The target is a protein annotated as an antibiotic biosynthesis monooxygenase, from the FCB group of bacteria. The site spans helices rich in arginine and histidine, adjoining loops, and strands bearing aromatic side chains. The binder is a nanobody, and both chains are numbered sequentially as shown.

Target sequence: MFVFISHLTVPPADHADLERHFRERSGLVDDFPGFLYLQLLRPQAGGATHTFLTAWESREAFRRYMRSREHAVSHAREPGEIMGRTEVRHEAYEVLMDSRRPAAWMP

Starting nanobody: EVQLVESGGGLVQPGGSLTLSCAASGFTFDDLSMAWYRQAPGKKRELVAYISSGGYPAYMKSVKGRFTISRDNAKNSVYLQMNSLRAEDTAVYYCAAWDYDTYEYYWGQGTLVTVSS

The two are predicted to dock like this:
């Protein structure tokens, strides 16, 4: 199981527009082979950075999506200017344990 | 050791055409998503065109139908064909790469495109 995280930083005045952009997403990833789920996380305690998390069956499933037309179409969707003002950083993780997936340590 | 080098910028009249090129070195090019960004004076940098490692392009609305992004994996290069140029296309154009094996962004130095009579 593979997790890919995008850290999205905009000025506080733009937080509502950023959240709206994700609420109105295309949804093309939802049925992509090997996609598990996504979350958009709002910062707490006055933080400035939202977190967009995607979970995948494998790193290879994620790489297939990044190469796909579905990703390219979602990426090219008119951002409504907000994504052009968003600073983005990424992190990638191998999942060692997920309490919703029973049994042993994931390979 | 990794490097992106843009070329092809210059002065062109409205309605004219230019082709921008970006050569990548020190990468596994097949693992890169490639993009062109631009920054006009006093403006923030904006995405112009994107091409996935699988060769699927995407464009910002204002350039769709006028600009074409392409890649040549044998030459480790990405291109931006710009047609029907307008004054508002005047900017410094940057080649960018996202390497999904390292999860890092890389930027070129930029090339100036001026659209003026």
């Amino acid at each position: 199981m593979f997790v890919f995280i995008s850290h999205l930083t905009v000025p506080p005045a733009d937080h509502a527009d950023l959240e709206r952009h994700f609420r109105e997403r295309s949804g093309l990833v939802d049925d992509f082979p090997g996609f598990l789920y996504l979350q958009l996380l709002r910062p707490q305690a006055g933080g400035a950075t939202h977190t967009f998390l995607t979970a995948w069956e494998s790193r290879e499933a994620f790489r297939r999506y990044m190469r796909s037309r579905e990703h390219a179409v979602s990426h090219a969707r008119e951002p409504g200017e907000i994504m052009g003002r968003t600073e983005v950083r990424h992190e990638a993780y191998e999942v060692l344990m997920d309490s919703r997936r029973p049994a042993a340590w994931m390979p | 050791e990794v490097q992106l080098v843009e070329s092809g910028g210059g002065l062109v009249q409205p309605g004219g055409s230019l082709t921008l090129s970006c050569a990548a070195s020190g990468f596994t090019f097949d693992d890169l998503s490639m993009a062109w960004y631009r920054q006009a004076p006093g403006k923030k940098r904006e995405l112009v065109a994107y091409i996935s490692s699988g060769g699927y392009p995407a464009y910002m609305k204002s350039v769709k139908g006028r600009f074409t992004i392409s890649r040549d994996n044998a030459k480790n290069s990405v291109y931006l064909q710009m047609n029907s140029l307008r004054a508002e296309d005047t900017a410094v154009y940057y080649c960018a790469a996202w390497d999904y094996d390292t999860y890092e962004y890389y930027w070129g130095q930029g090339t100036l495109v001026t659209v003026s009579s």

All structures and binding effects described here are computed, not measured. Each candidate is compared with the parent sequence, the best design up to that point. Substitutions are always in the binder.

## Candidate 1: Y56D

What does Y56D do in CDR2? It ranks far worse. The tyrosine lies against target S68 and R69, so losing its ring may remove useful packing. The candidate cannot be placed reliably on the target, leaving the aspartate's contacts unknown.

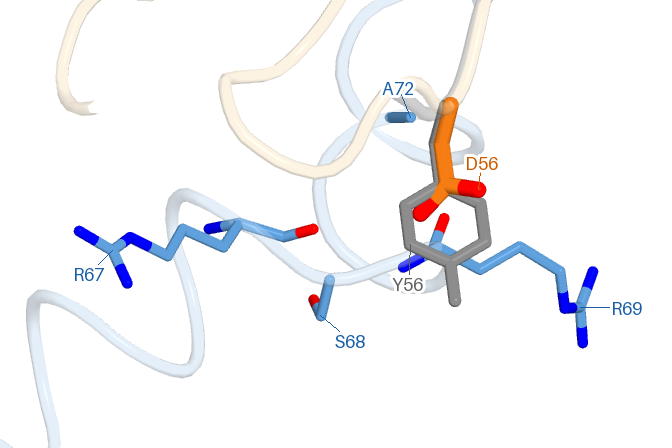
Y56D laid onto the parent's pose, with the old side chain gray, the new one orange, and target R67, S68, R69 and A72 blue. The close-ups each come from a single predicted structure, whose polar contacts are dashed; a bond that most other predictions lack is treated as absent in the text.

## Candidate 2: S52T/W98F

How does S52T/W98F, in CDR2 and CDR3, fare? The pair ranks better and becomes the parent sequence. Threonine keeps serine's hydrogen bond to the target R67 backbone and adds contact with target A72. Phenylalanine retains tryptophan's contacts with target F4, M66 and H90 but loses F62. The added methyl or the smaller ring may improve the fit; neither is tested alone.

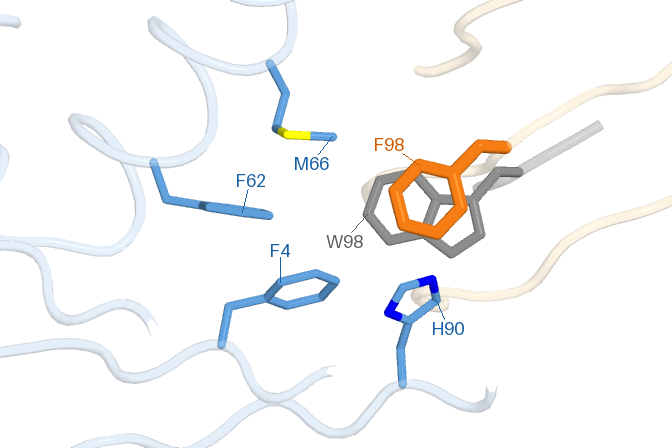
W98F with target F4, F62, M66 and H90.

## Candidate 3: D31A

Does D31A in CDR1 matter? The ranking is about the same, and D31 stays. Alanine gives up the salt bridge to target R63, while binder Y100 gains contact with that arginine. This bridge appears dispensable.

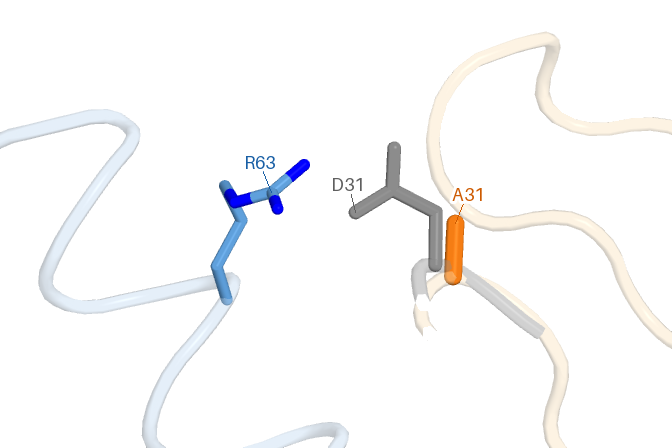
D31A beside target R63.

## Candidate 4: Y105N

What follows from Y105N in CDR3? It ranks better and is carried forward. The parent's tyrosine rests against target H90, whereas asparagine hydrogen-bonds to it, suggesting that a compact polar group suits this histidine. Binder M60 also gains contact with target A76 and E78, which may contribute.

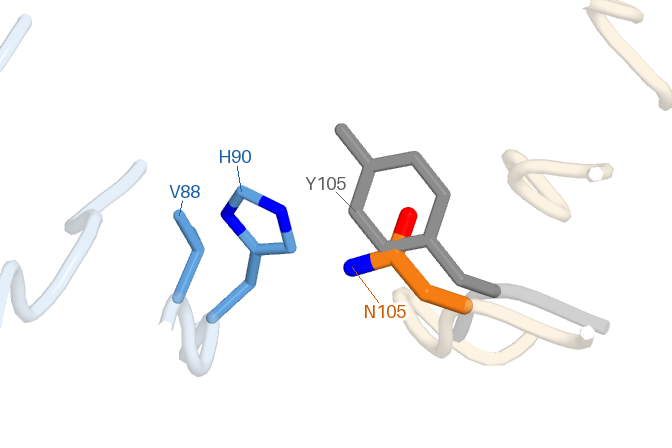
Y105N with target V88 and H90.

## Candidate 5: A58Y

How does A58Y in CDR2 compare? It ranks far worse. Alanine touches target A72, while tyrosine meets target H75 and A76 instead. Binder Y50 loses its hydrogen bond to target H71 and several framework contacts shift, so the ring may be displacing the surrounding interface.

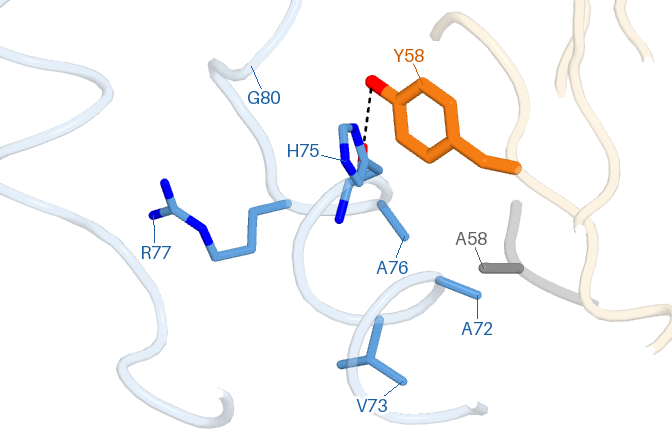
A58Y with target A72, H75, A76 and their neighbours.

## Candidate 6: A58I

What about A58I at the same position? This also ranks far worse, so alanine stays. Isoleucine trades target A72 for A76, and binder M60 loses target E78. The branched side chain may need more room than is available.

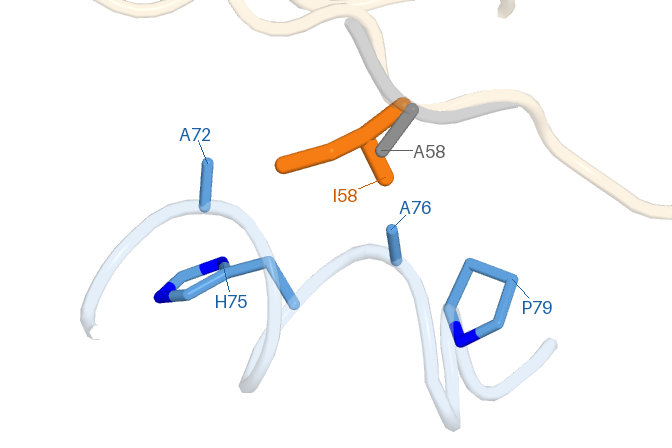
A58I near target A72, H75 and A76, with the old binder laid onto the new pose.

## Candidate 7: S33N

What does S33N do in CDR1? The candidate ranks better and becomes the parent sequence. Serine has no steady partner, but the longer asparagine hydrogen-bonds to the target M66 backbone, as binder Y100 ceases to. Y100 now hydrogen-bonds to target R67, which also gains a salt bridge from binder D30. The benefit may come from this whole network.

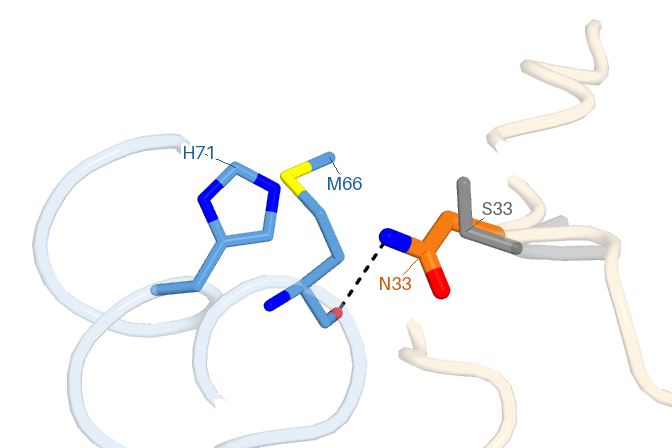
S33N with target M66 and H71.

## Candidate 8: N33S/Y103F

Where does N33S/Y103F, in CDR1 and CDR3, land? It ranks far worse, and neither substitution is kept. Serine forfeits the bond to the target M66 backbone. Phenylalanine still meets target F2, F4 and A92, but loses F62 and, lacking a hydroxyl, touches target R59 without hydrogen-bonding. Both changes could contribute, and their effects are not separated.

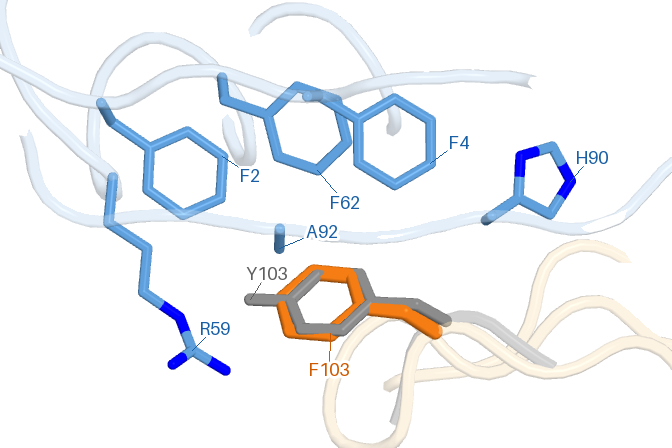
Y103F with target F2, F4, R59, F62, H90 and A92.

## Candidate 9: N33L

How does N33L fare in CDR1? It ranks far worse. Leucine is close to asparagine in size, but its side chain cannot hydrogen-bond to the target M66 backbone and only grazes target H71. The bridge from binder D30 to target R67 also goes, although binder D31 forms one instead. The polar amide seems to matter here.

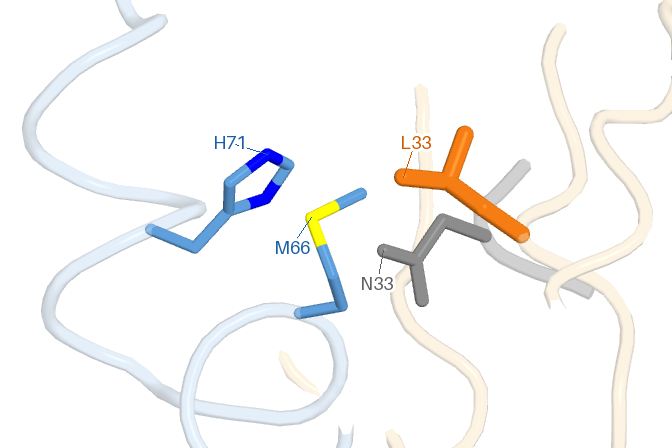
N33L with target M66 and H71.

## Candidate 10: Y50V

What is the effect of Y50V in CDR2? The ranking hardly moves, and Y50 stays. Tyrosine hydrogen-bonds to target H71 and lies against H71, A72 and H75; valine keeps only A72. Binder E46 gains contact with target E81, but the contacts do not clearly explain why so much can be spared.

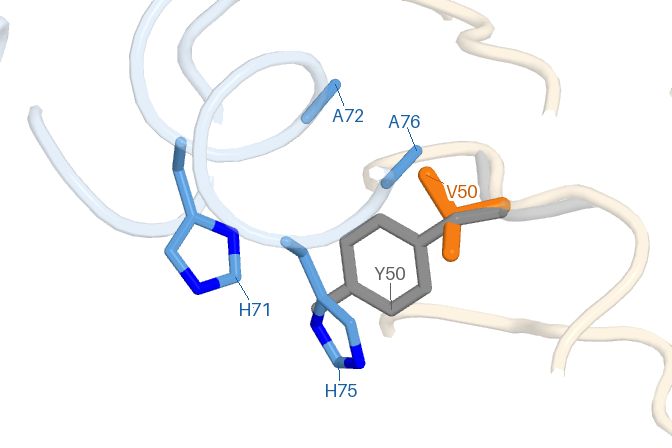
Y50V with target H71, A72, H75 and A76.

## Candidate 11: S53Q

Does S53Q in CDR2 change the ranking? Yes, it ranks worse. Serine hydrogen-bonds to target R67, whereas glutamine merely leans on it. Binder D30 also loses its salt bridge and backbone hydrogen bond to that arginine, suggesting that the longer side chain disturbs their arrangement.

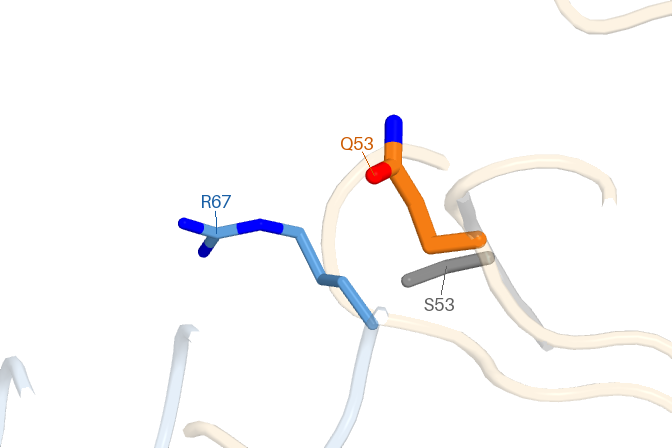
S53Q beside target R67.

## Candidate 12: A58W

What happens with A58W in CDR2? The candidate ranks worse. Contact moves from target A72 to A76, which binder M60 no longer touches. Crowding is again plausible, though size alone cannot explain why tryptophan costs less than tyrosine or isoleucine, both tried in an earlier parent.

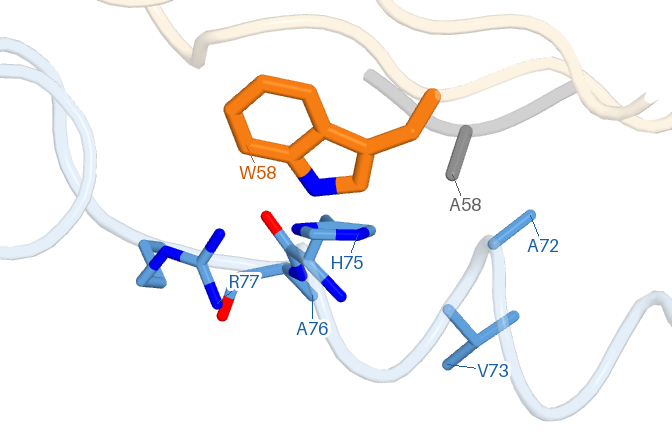
A58W with target A72, V73, H75, A76 and R77.

## Candidate 13: N33I

How does N33I in CDR1 compare? It ranks far worse, and asparagine stays. Isoleucine only brushes target M66 and H71, and the backbone hydrogen bond is gone. Serine, leucine and isoleucine all lack that bond and all rank below asparagine, which suggests a need for both reach and polarity.

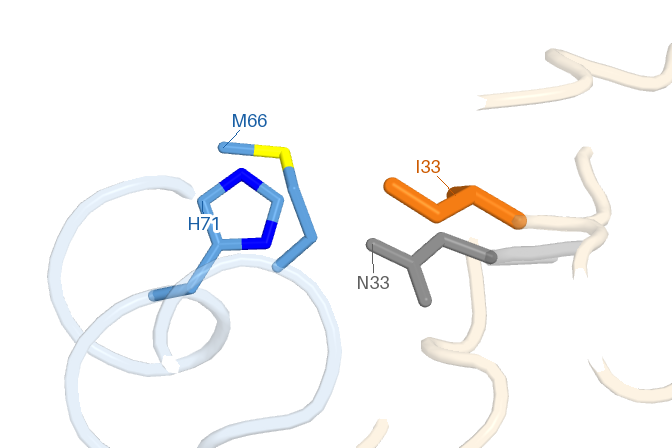
N33I with target M66 and H71.

## Candidate 14: Y100E

What does Y100E do in CDR3? It ranks about level and is not adopted. Tyrosine lies along target R63, M66 and R67 and hydrogen-bonds to R67. Glutamate instead makes a salt bridge with target R63 and a backbone hydrogen bond to target R59. These may offset the losses, which include the bond from binder N33 to target M66, so that bond is not required in every setting.

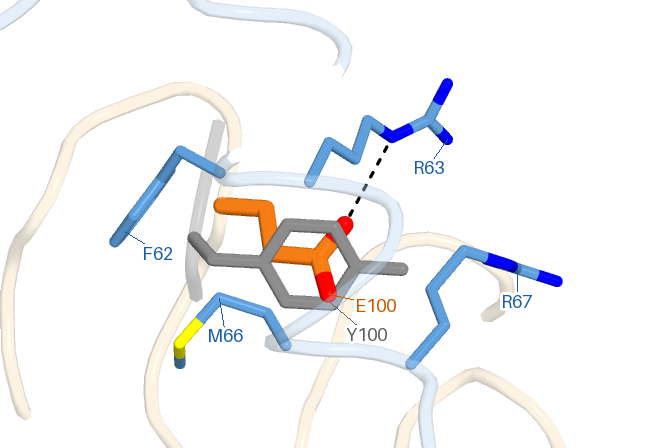
Y100E with target F62, R63, M66 and R67.

## Candidate 15: A58G

Where does A58G in CDR2 land? The ranking is essentially unchanged, and alanine is retained. Without the methyl that meets target A72, glycine only skims A72 and A76. Staying small seems to matter more here than making that contact.

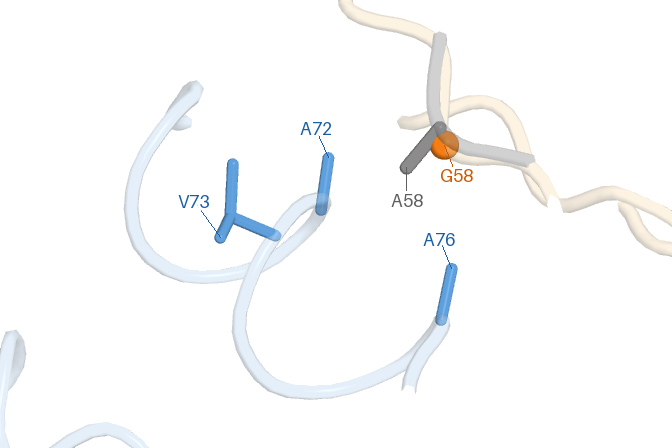
A58G with target A72, V73 and A76.

## Candidate 16: G54Y

What follows from G54Y in CDR2? It ranks worse. Glycine scarcely reaches target R67, while tyrosine settles against it. The arginine then loses its bonds to binder D30 and S53, so the added packing appears to displace more useful polar contacts.

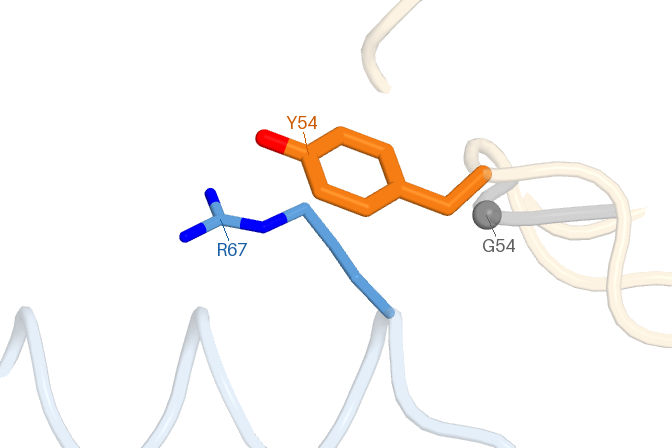
G54Y beside target R67.

## Candidate 17: D101S

Does D101S in CDR3 matter? It ranks about the same, and the parent sequence stands. Aspartate forms salt bridges with target R59 and R63, both of which serine hardly reaches. Such bridges may yield little net benefit, since charged groups also interact well with water.

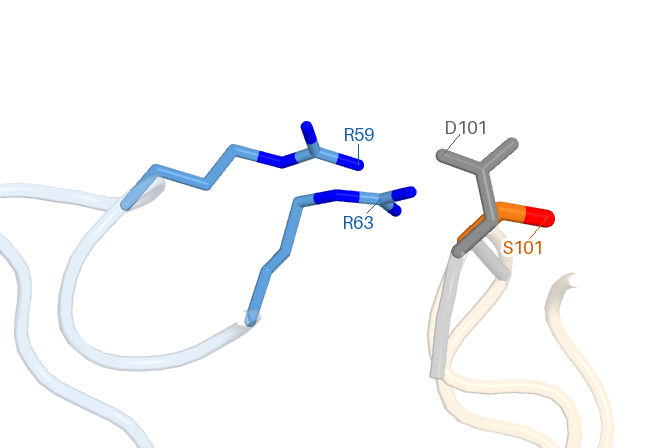
D101S with target R59 and R63.

## The resulting design

Candidate 7 is the best overall. It carries S33N/S52T/W98F/Y105N, ranks far better than the start, and has a confidently predicted interface.

Final nanobody: EVQLVESGGGLVQPGGSLTLSCAASGFTFDDLNMAWYRQAPGKKRELVAYITSGGYPAYMKSVKGRFTISRDNAKNSVYLQMNSLRAEDTAVYYCAAFDYDTYENYWGQGTLVTVSS

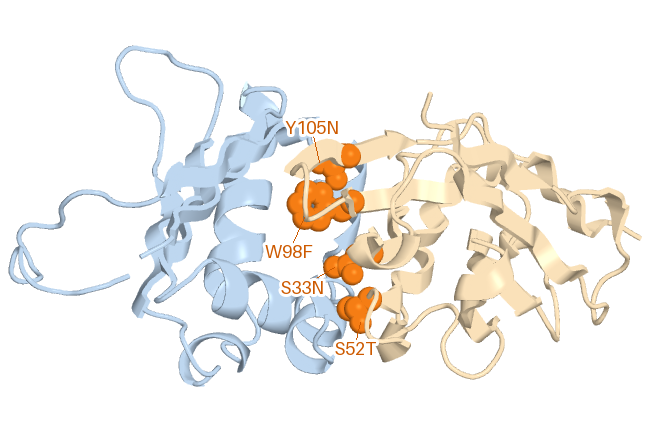
The final complex, with the target pale blue, the binder pale orange, and side chains that differ from the start as orange spheres.

## What this target wants

The predictions favor compact hydrogen-bonding side chains at binder positions 33 and 105, with asparagines reaching the target's M66 backbone and H90. They also favor keeping binder Y56 against target S68 and R69. Binder F98 and Y103 cover the hydrophobic patch around target F4, and binder T52 holds the target R67 backbone, though these three positions are only changed in paired substitutions.

Around target R67, the models prefer small residues at binder positions 53 and 54, apparently leaving room for binder D30 to form its salt bridge. Binder position 58, facing target A72, is likewise best kept to alanine or glycine. Binder positions 31, 50, 100 and 101 each tolerate the single substitution tried, despite their visible contacts.

For predicted binding, the changes to avoid are bulk at binder positions 53, 54 and 58, hydrophobic side chains at 33, and aspartate in place of the ring at 56.